# Binding a helix and strand on ribose 5-phosphate isomerase B

The surface this minibinder covers on bacterial ribose 5-phosphate isomerase B consists of an exposed helix, the strand and loops that follow it, and a small part of another helix. It mixes acidic side chains with nonpolar patches.

Target sequence: MSIVYIASDHAGFHLKDFLAEYLVGKGHEVHDLGPASDAGCDYPDSARLVTDALLQREDALGILICGTGIGMSMAANRVHGIRAALATCEFHARACRAHNNANILCLGERVTGQGLAADLADIFLSTPFEGGRHLRRVQKFD

Starting binder, 82 residues: MVDTSNMSDEEILEEVKRRAEELKKAYGADDVKVEVKLPYGIKNVRVYKVILYRIDPETGKKEPVRRKYAYADGKQLSLAQF

Folding the sequences together gives this model.
Amino acid sequence: MSIVYIASDHAGFHLKDFLAEYLVGKGHEVHDLGPASDAGCDYPDSARLVTDALLQREDALGILICGTGIGMSMAANRVHGIRAALATCEFHARACRAHNNANILCLGERVTGQGLAADLADIFLSTPFEGGRHLRRVQKFD
Amino acid sequence: MVDTSNMSDEEILEEVKRRAEELKKAYGADDVKVEVKLPYGIKNVRVYKVILYRIDPETGKKEPVRRKYAYADGKQLSLAQF
């Protein structure tokens, strides 16, 4: 069980809706920070909602979804204390946690189907950070 | 957590709707809808999606403003977000 803050822009809304339902069904505490519909919204605003929530709760993780995931990753990484990772495959989802201590998973609805997105979210939420030499490297840019 | 071992699916949904109405009032929303979802690839679980709305006083248009979730696994109803 993890605490998850999830948000999207309009292009990622339906994948967000799917993942929120899926992760709640898996027993996670999921906070959907919006948008509440697929009406247009700007991805930097949604990224800020999740990054603000994570800065208040170090034990939580985030998921940000837009059309490609790229904009979300760029916007979230402007915030100190945030390590957002764009993942398109299982190895990305695992390695970003294990090696890079990522606290936000970024996905693209135009890139990743629902089944893969569920797998990536499961891997991301279940993979602990390994620490050790990885901590030293992460600290150079945190 | 609410023990649901002796509740039907209909009784559980009615309880979720009752709690959703309370949430609507607490949030100050104009309307609420409860959708029942069967989550992808998960057996014996129902997810209840609670959508809060505000009504634009000039146009009458319903705008979704919040989403909250509950789930039931045949033994318990989790309302932790309510």
């Amino acid at each position: 069980m993890s605490i998850v803050y999830i948000a999207s822009d309009h292009a990622g809304f339906h994948l967000k809706d799917f993942l929120a339902e899926y992760l709640v069904g898996k027993g996670h505490e999921v906070h959907d920070l919006g948008p509440a519909s697929d009406a247009g919204c700007d991805y930097p605003d949604s990224a800020r909602l999740v990054t603000d929530a994570l800065l208040q709760r170090e034990d939580a993780l985030g998921i940000l979804i837009c059309g490609t995931g790229i904009g979300m990753s760029m916007a979230a990484n402007r915030v100190h204390g945030i390590r957002a990772a764009l993942a398109t495959c299982e190895f990305h989802a695992r390695a970003c946690r294990a090696h890079n201590n990522a606290n936000i998973l970024c996905l693209g609805e135009r890139v990743t189907g629902q089944g893969l997105a569920a797998d990536l979210a499961d891997i991301f939420l279940s993979t602990p950070f390994e620490g050790g030499r990885h901590l030293r490297r992460v600290q150079k840019f945190d | 957590m609410v023990d649901t071992s002796n509740m039907s699916d209909e009784e559980i949904l009615e309880e979720v709707k009752r709690r959703a109405e309370e949430l609507k009032k607490a949030y100050g929303a104009d309307d609420v809808k409860v959708e029942v979802k069967l989550p992808y690839g998960i057996k014996n679980v129902r997810v209840y999606k609670v959508i809060l709305y505000r009504i634009d006083p000039e146009t009458g248009k319903k705008e979704p403003v919040r989403r909250k979730y509950a789930y039931a696994d045949g033994k318990q109803l989790s309302l932790a977000q309510f």

The structures and binding outcomes here are all predictions, with no affinity measurements behind them. Each step makes one or two swaps in the reference, the best design so far, and is compared with it. Swaps always refer to binder residues.

## Y40F

The binder's loop residue Y40 rests against target F18, Y22, G115 and A118. What happens without its hydroxyl?

Predicted affinity is about the same, and the reference stays. F40 keeps F18 and Y22 but loses G115 and A118, suggesting that the aromatic contacts matter more.

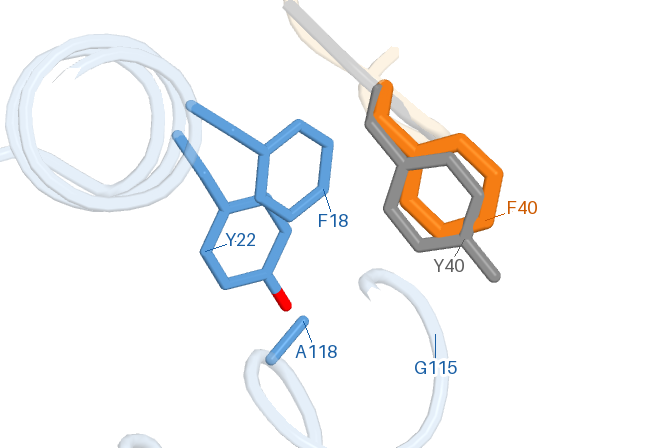
Y40F beside target F18, Y22, G115 and A118, with the old side chain gray, the new one orange and target residues blue. Dashes in these pictures mark polar contacts in a single prediction; some don't hold up in repeat predictions, and the text doesn't count them.

## Y69V

Y69, on the binder's third strand, covers target A20 and V24 and hydrogen-bonds to D32. How does valine compare?

It is predicted to bind far worse. V69 reaches only V24, while binder P39 and V47 lose their contacts too. The short side chain probably leaves the helix poorly covered.

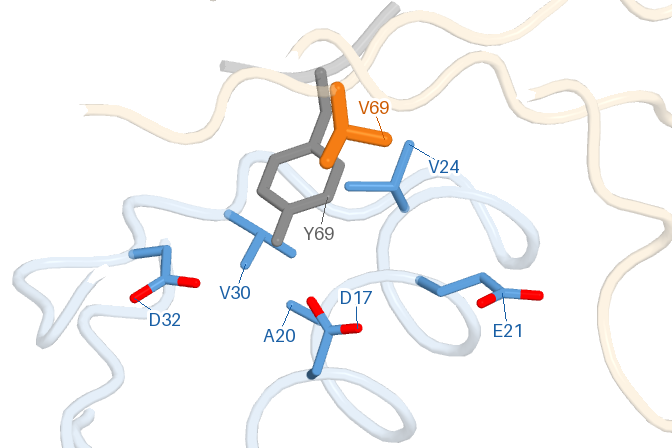
Y69V with target A20, V24 and D32.

## N44D and R67I

Binder N44, in a loop, has no lasting target contact. R67, on the third strand, touches target F13, forms a salt bridge with D17 and hydrogen-bonds to the A36 backbone. What do aspartate and isoleucine bring?

The pair gives a predicted gain and becomes the reference. D44 stays clear of the target, I67 lies against A36, and binder Y69 trades its D32 hydrogen bond for contact with E21. Nonpolar packing may compensate for the lost polar bonds, but neither swap is tested alone.

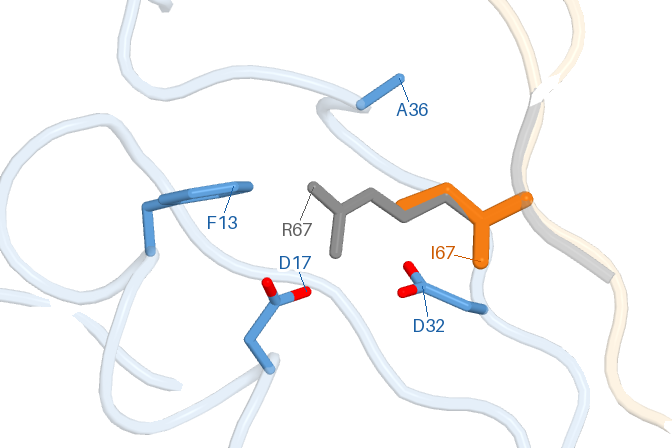
R67I with target F13, D17, D32 and A36.

## K37A and Y40M

K37, on the binder's first strand, lies against target E21, and Y40 sits by F18 and Y22. What if they become alanine and methionine?

The calculation strongly disfavors this and finds no reliable binding arrangement. Losing a positive charge near E21, losing the ring, or both could be responsible.

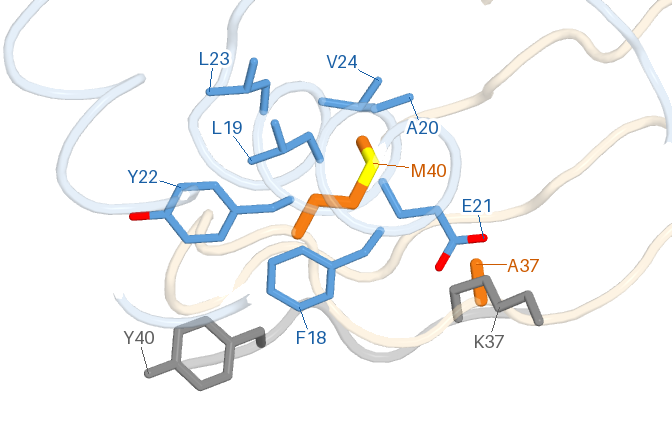
K37A and Y40M laid onto the reference pose, near target F18, E21 and Y22.

## K49F and Q81M

K49, on the binder's second strand, forms salt bridges with target D17 and E21. Loop residue Q81 hydrogen-bonds to the V30 backbone. How do two nonpolar replacements fare?

The result is a large predicted loss. The binder shifts: F49 touches E21, M81 holds no lasting contact, and Y69 leaves E21. Phenylalanine cannot pair with the acids, a plausible cause, though M81 may contribute.

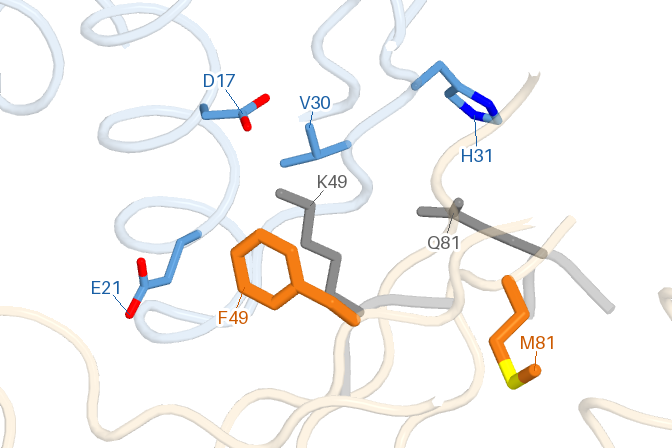
K49F and Q81M with target D17, E21, V30 and H31.

## K37M and P39S

Binder K37 meets target E21, and loop residue P39 sits against G25. What follows from methionine and serine here?

Predicted affinity is far lower, and the binder's placement is uncertain. Methionine keeps length without charge, and serine may loosen the loop; their effects cannot be separated.

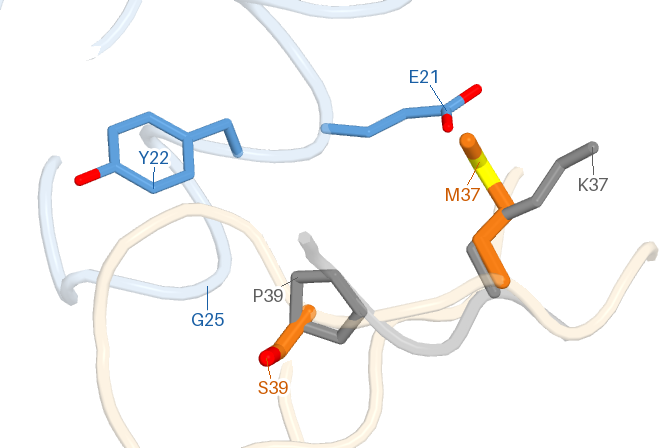
K37M and P39S laid onto the reference pose, near target E21, Y22 and G25.

## V45T

In the reference, binder loop residue V45 touches target G25. Does a similarly shaped, polar side chain change anything?

Threonine is predicted to bind worse. It only grazes G25, and binder K49 loses its salt bridge to E21. Nonpolar cover probably suits this glycine better.

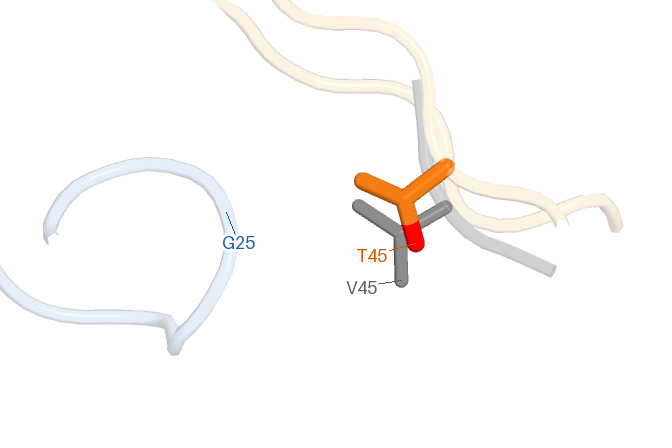
V45T with target G25.

## P39R

Binder P39 also rests on target G25. What does a long, charged arginine do in its place?

The swap is strongly disfavored by the calculation. R39 just brushes E21 and Y22, and neighboring Y40 loses target Y22, G115 and A118. Proline may hold the loop in the shape that presents Y40.

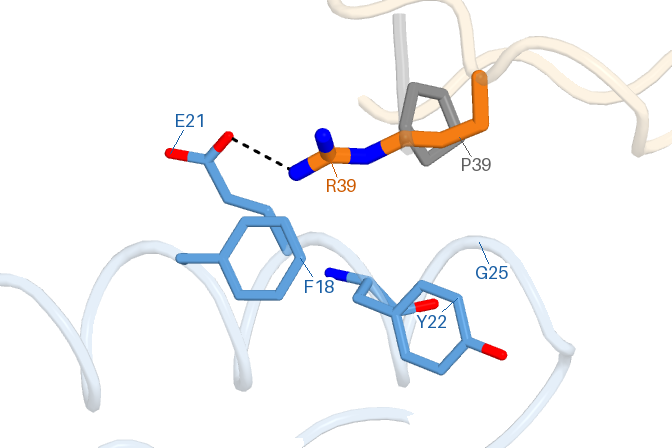
P39R with target F18, E21, Y22 and G25.

## Q81G

Binder Q81 hydrogen-bonds to the backbone of target V30. What if its side chain is removed?

The design is predicted to bind better and becomes the reference. G81 makes only light contact with E29, V30 and H31, but binder A80 now lies against E29. Less bulk may let the tail settle beside the target's strand.

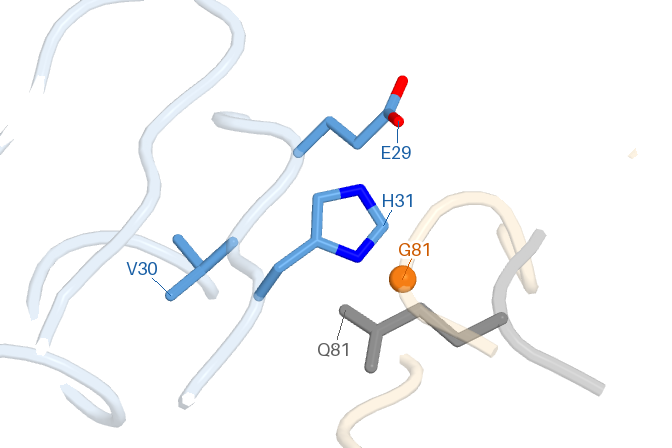
Q81G with target E29, V30 and H31.

## F82H

The binder's terminal F82 makes no persistent target contact. How does histidine do there?

It brings a predicted loss and is dropped. H82 skims target H31, while binder A80 loses E29. The swap may unsettle the tail, although the contacts do not show why.

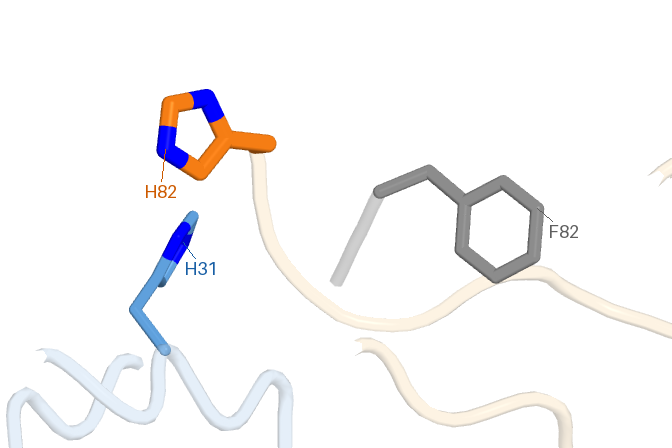
F82H with target H31.

## I67Q and Y69K

Binder I67 touches target A36, and Y69 spans A20, E21 and V24. What happens when this strand takes glutamine and lysine?

The pair is predicted to bind far worse, with no dependable bound structure. Lysine might complement nearby acids, but both swaps remove nonpolar cover, which probably matters more.

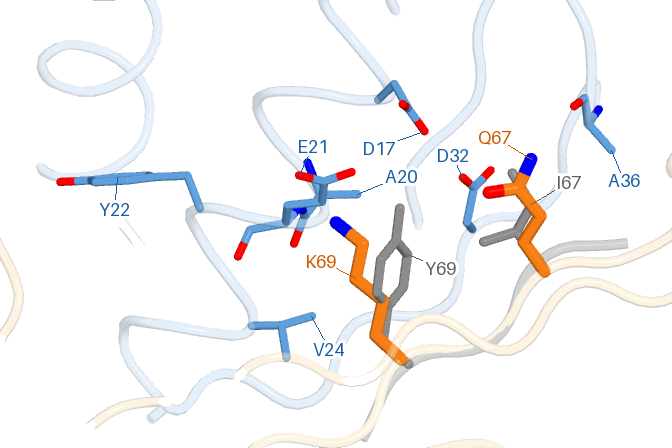
I67Q and Y69K laid onto the reference pose, near target A20, E21, V24 and A36.

## I42A

Binder loop residue I42 touches target Y22, G25 and K26. What does trimming it to alanine do?

Predicted affinity is essentially unchanged, so the reference stands. A42 has no lasting contact, and binder P39 and V45 leave G25. However, P39 gains E21 and Y71 gains G25, a rearrangement that may compensate.

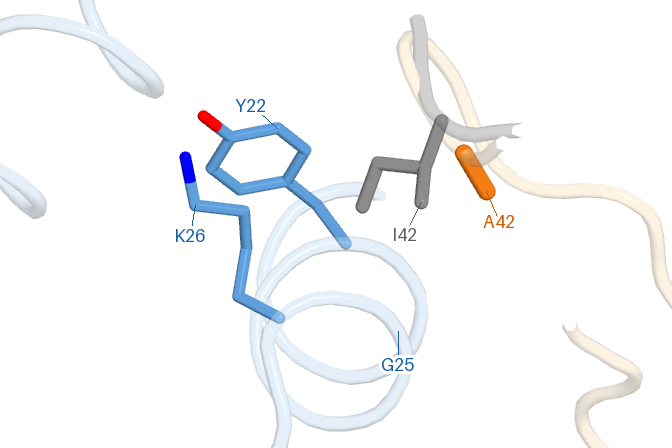
I42A with target Y22, G25 and K26.

## G81A

Binder G81 lightly touches target E29, V30 and H31. Does adding a methyl group matter?

The calculation rates the two about equally, and glycine stays. A81 makes the same faint contacts; elsewhere, binder P64 gains S37 and V45 loses G25. Smallness, more than glycine's flexibility, seems to suit this position.

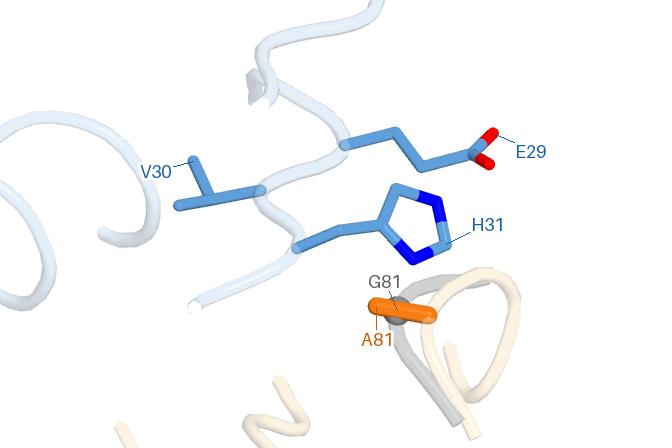
G81A with target E29, V30 and H31.

## K37H

Binder K37 lies against target E21. How does histidine compare?

Predicted affinity falls sharply, and no trustworthy pose emerges. This lone swap points to position 37 itself: histidine is shorter and mostly uncharged, so it probably complements the glutamate poorly.

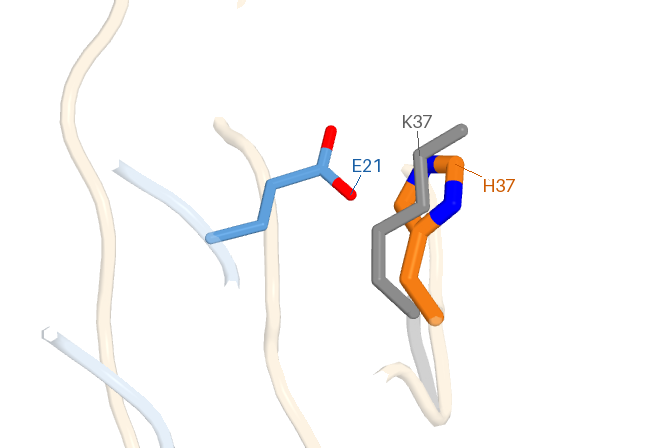
K37H laid onto the reference pose, near target E21.

## I42Q and A70R

Binder I42 contacts target Y22, G25 and K26, while A70, on the third strand, just brushes V24. What do glutamine and arginine offer?

Together they give a large predicted loss. Q42 hydrogen-bonds to the Y22 and K26 backbones and touches G25 and K26, while R70 still only grazes V24. These contacts do not explain the loss, and either swap could cause it.

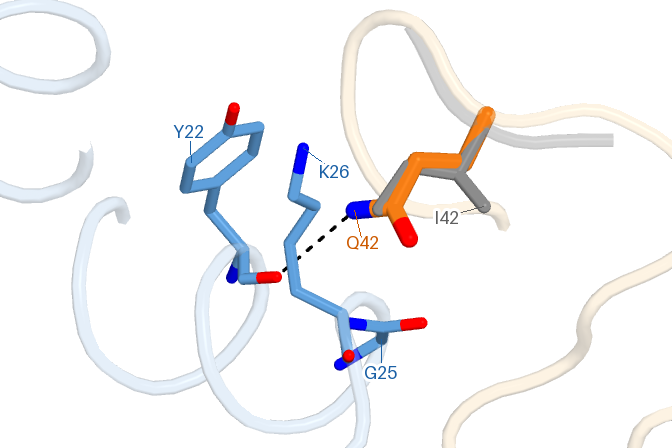
I42Q with target Y22, G25 and K26.

## Y71M

Y71, on the binder's third strand, touches target V24 and G27. What does methionine do here?

It is favored by the calculation and joins the reference. M71 keeps V24 and gives up G27. A flexible, nonpolar chain may fit around the valine more easily than a rigid ring.

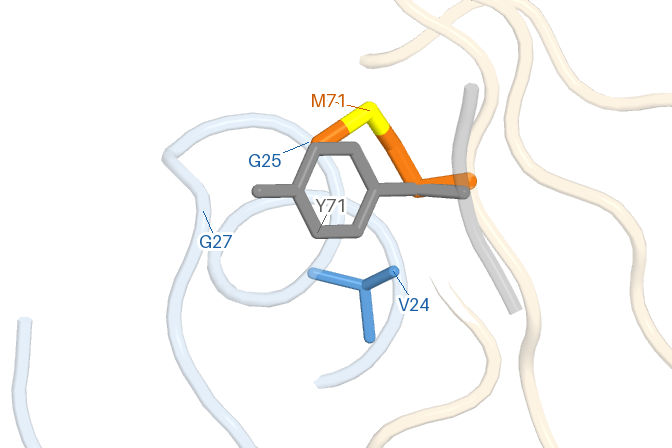
Y71M with target V24, G25 and G27.

## K37F and V45P

Binder K37 touches target E21, and V45 touches G25. How do phenylalanine and proline fare?

Predicted affinity is much lower. Both new residues keep those contacts, but binder P39 loses G25 and Y40 loses F18 and G115. The missing charge or a reshaped loop could be the cause.

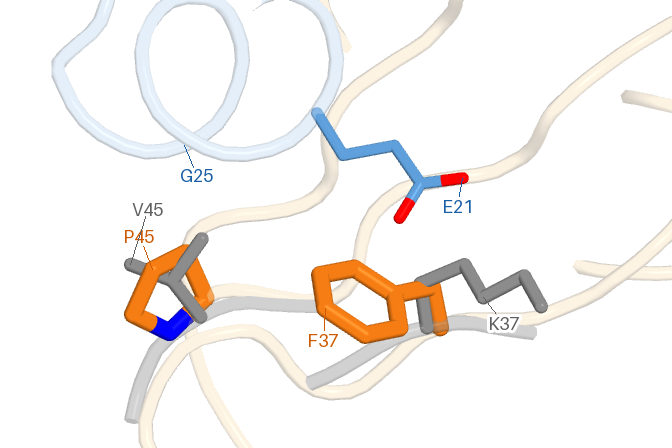
K37F and V45P with target E21 and G25.

## K49W and M71Y

Binder K49 pairs with target D17 and E21, and M71 touches V24. What happens with tryptophan at 49 and tyrosine back at 71?

The calculation strongly disfavors the pair and cannot place the binder with confidence. Earlier references dock with Y71, so suspicion falls mainly on W49, which is bulky and cannot form salt bridges.

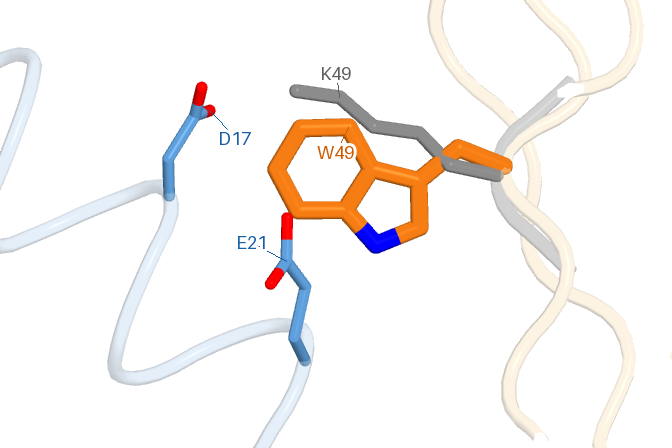
K49W laid onto the reference pose, near target D17 and E21.

## The resulting design

The best design carries N44D, R67I, Y71M and Q81G. It is predicted to bind far better than the start, with a confidently modelled interface.

Final binder: MVDTSNMSDEEILEEVKRRAEELKKAYGADDVKVEVKLPYGIKDVRVYKVILYRIDPETGKKEPVRIKYAMADGKQLSLAGF

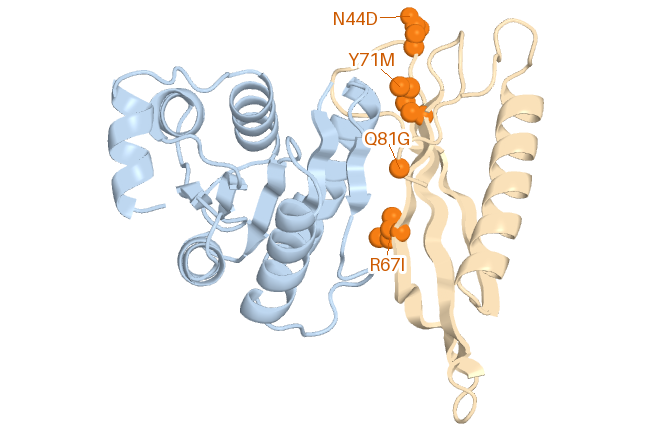
The final complex, with the target pale blue, the binder pale orange and side chains that differ from the start as orange spheres.

## What this target wants

The predictions favor binder lysines facing the helix's acids: K37 at target E21, and K49 between D17 and E21. Every variant replacing either is predicted to bind far worse, although only K37H tests one alone.

Around them, the calculation favors nonpolar cover: Y69 across target A20, E21 and V24, V47 and M71 at V24, and P39 and V45 at G25. Tyrosine or phenylalanine at binder position 40 suits target F18 and Y22. I67 against A36 is favored together with D44, while position 42 tolerates alanine.

Beside the target's strand, the predictions favor glycine or alanine at binder position 81, and phenylalanine over histidine at 82. They argue against replacing the two lysines, shrinking Y69 to valine, putting arginine at 39 or making position 45 polar, and extra hydrogen bonds alone do not assure a predicted gain.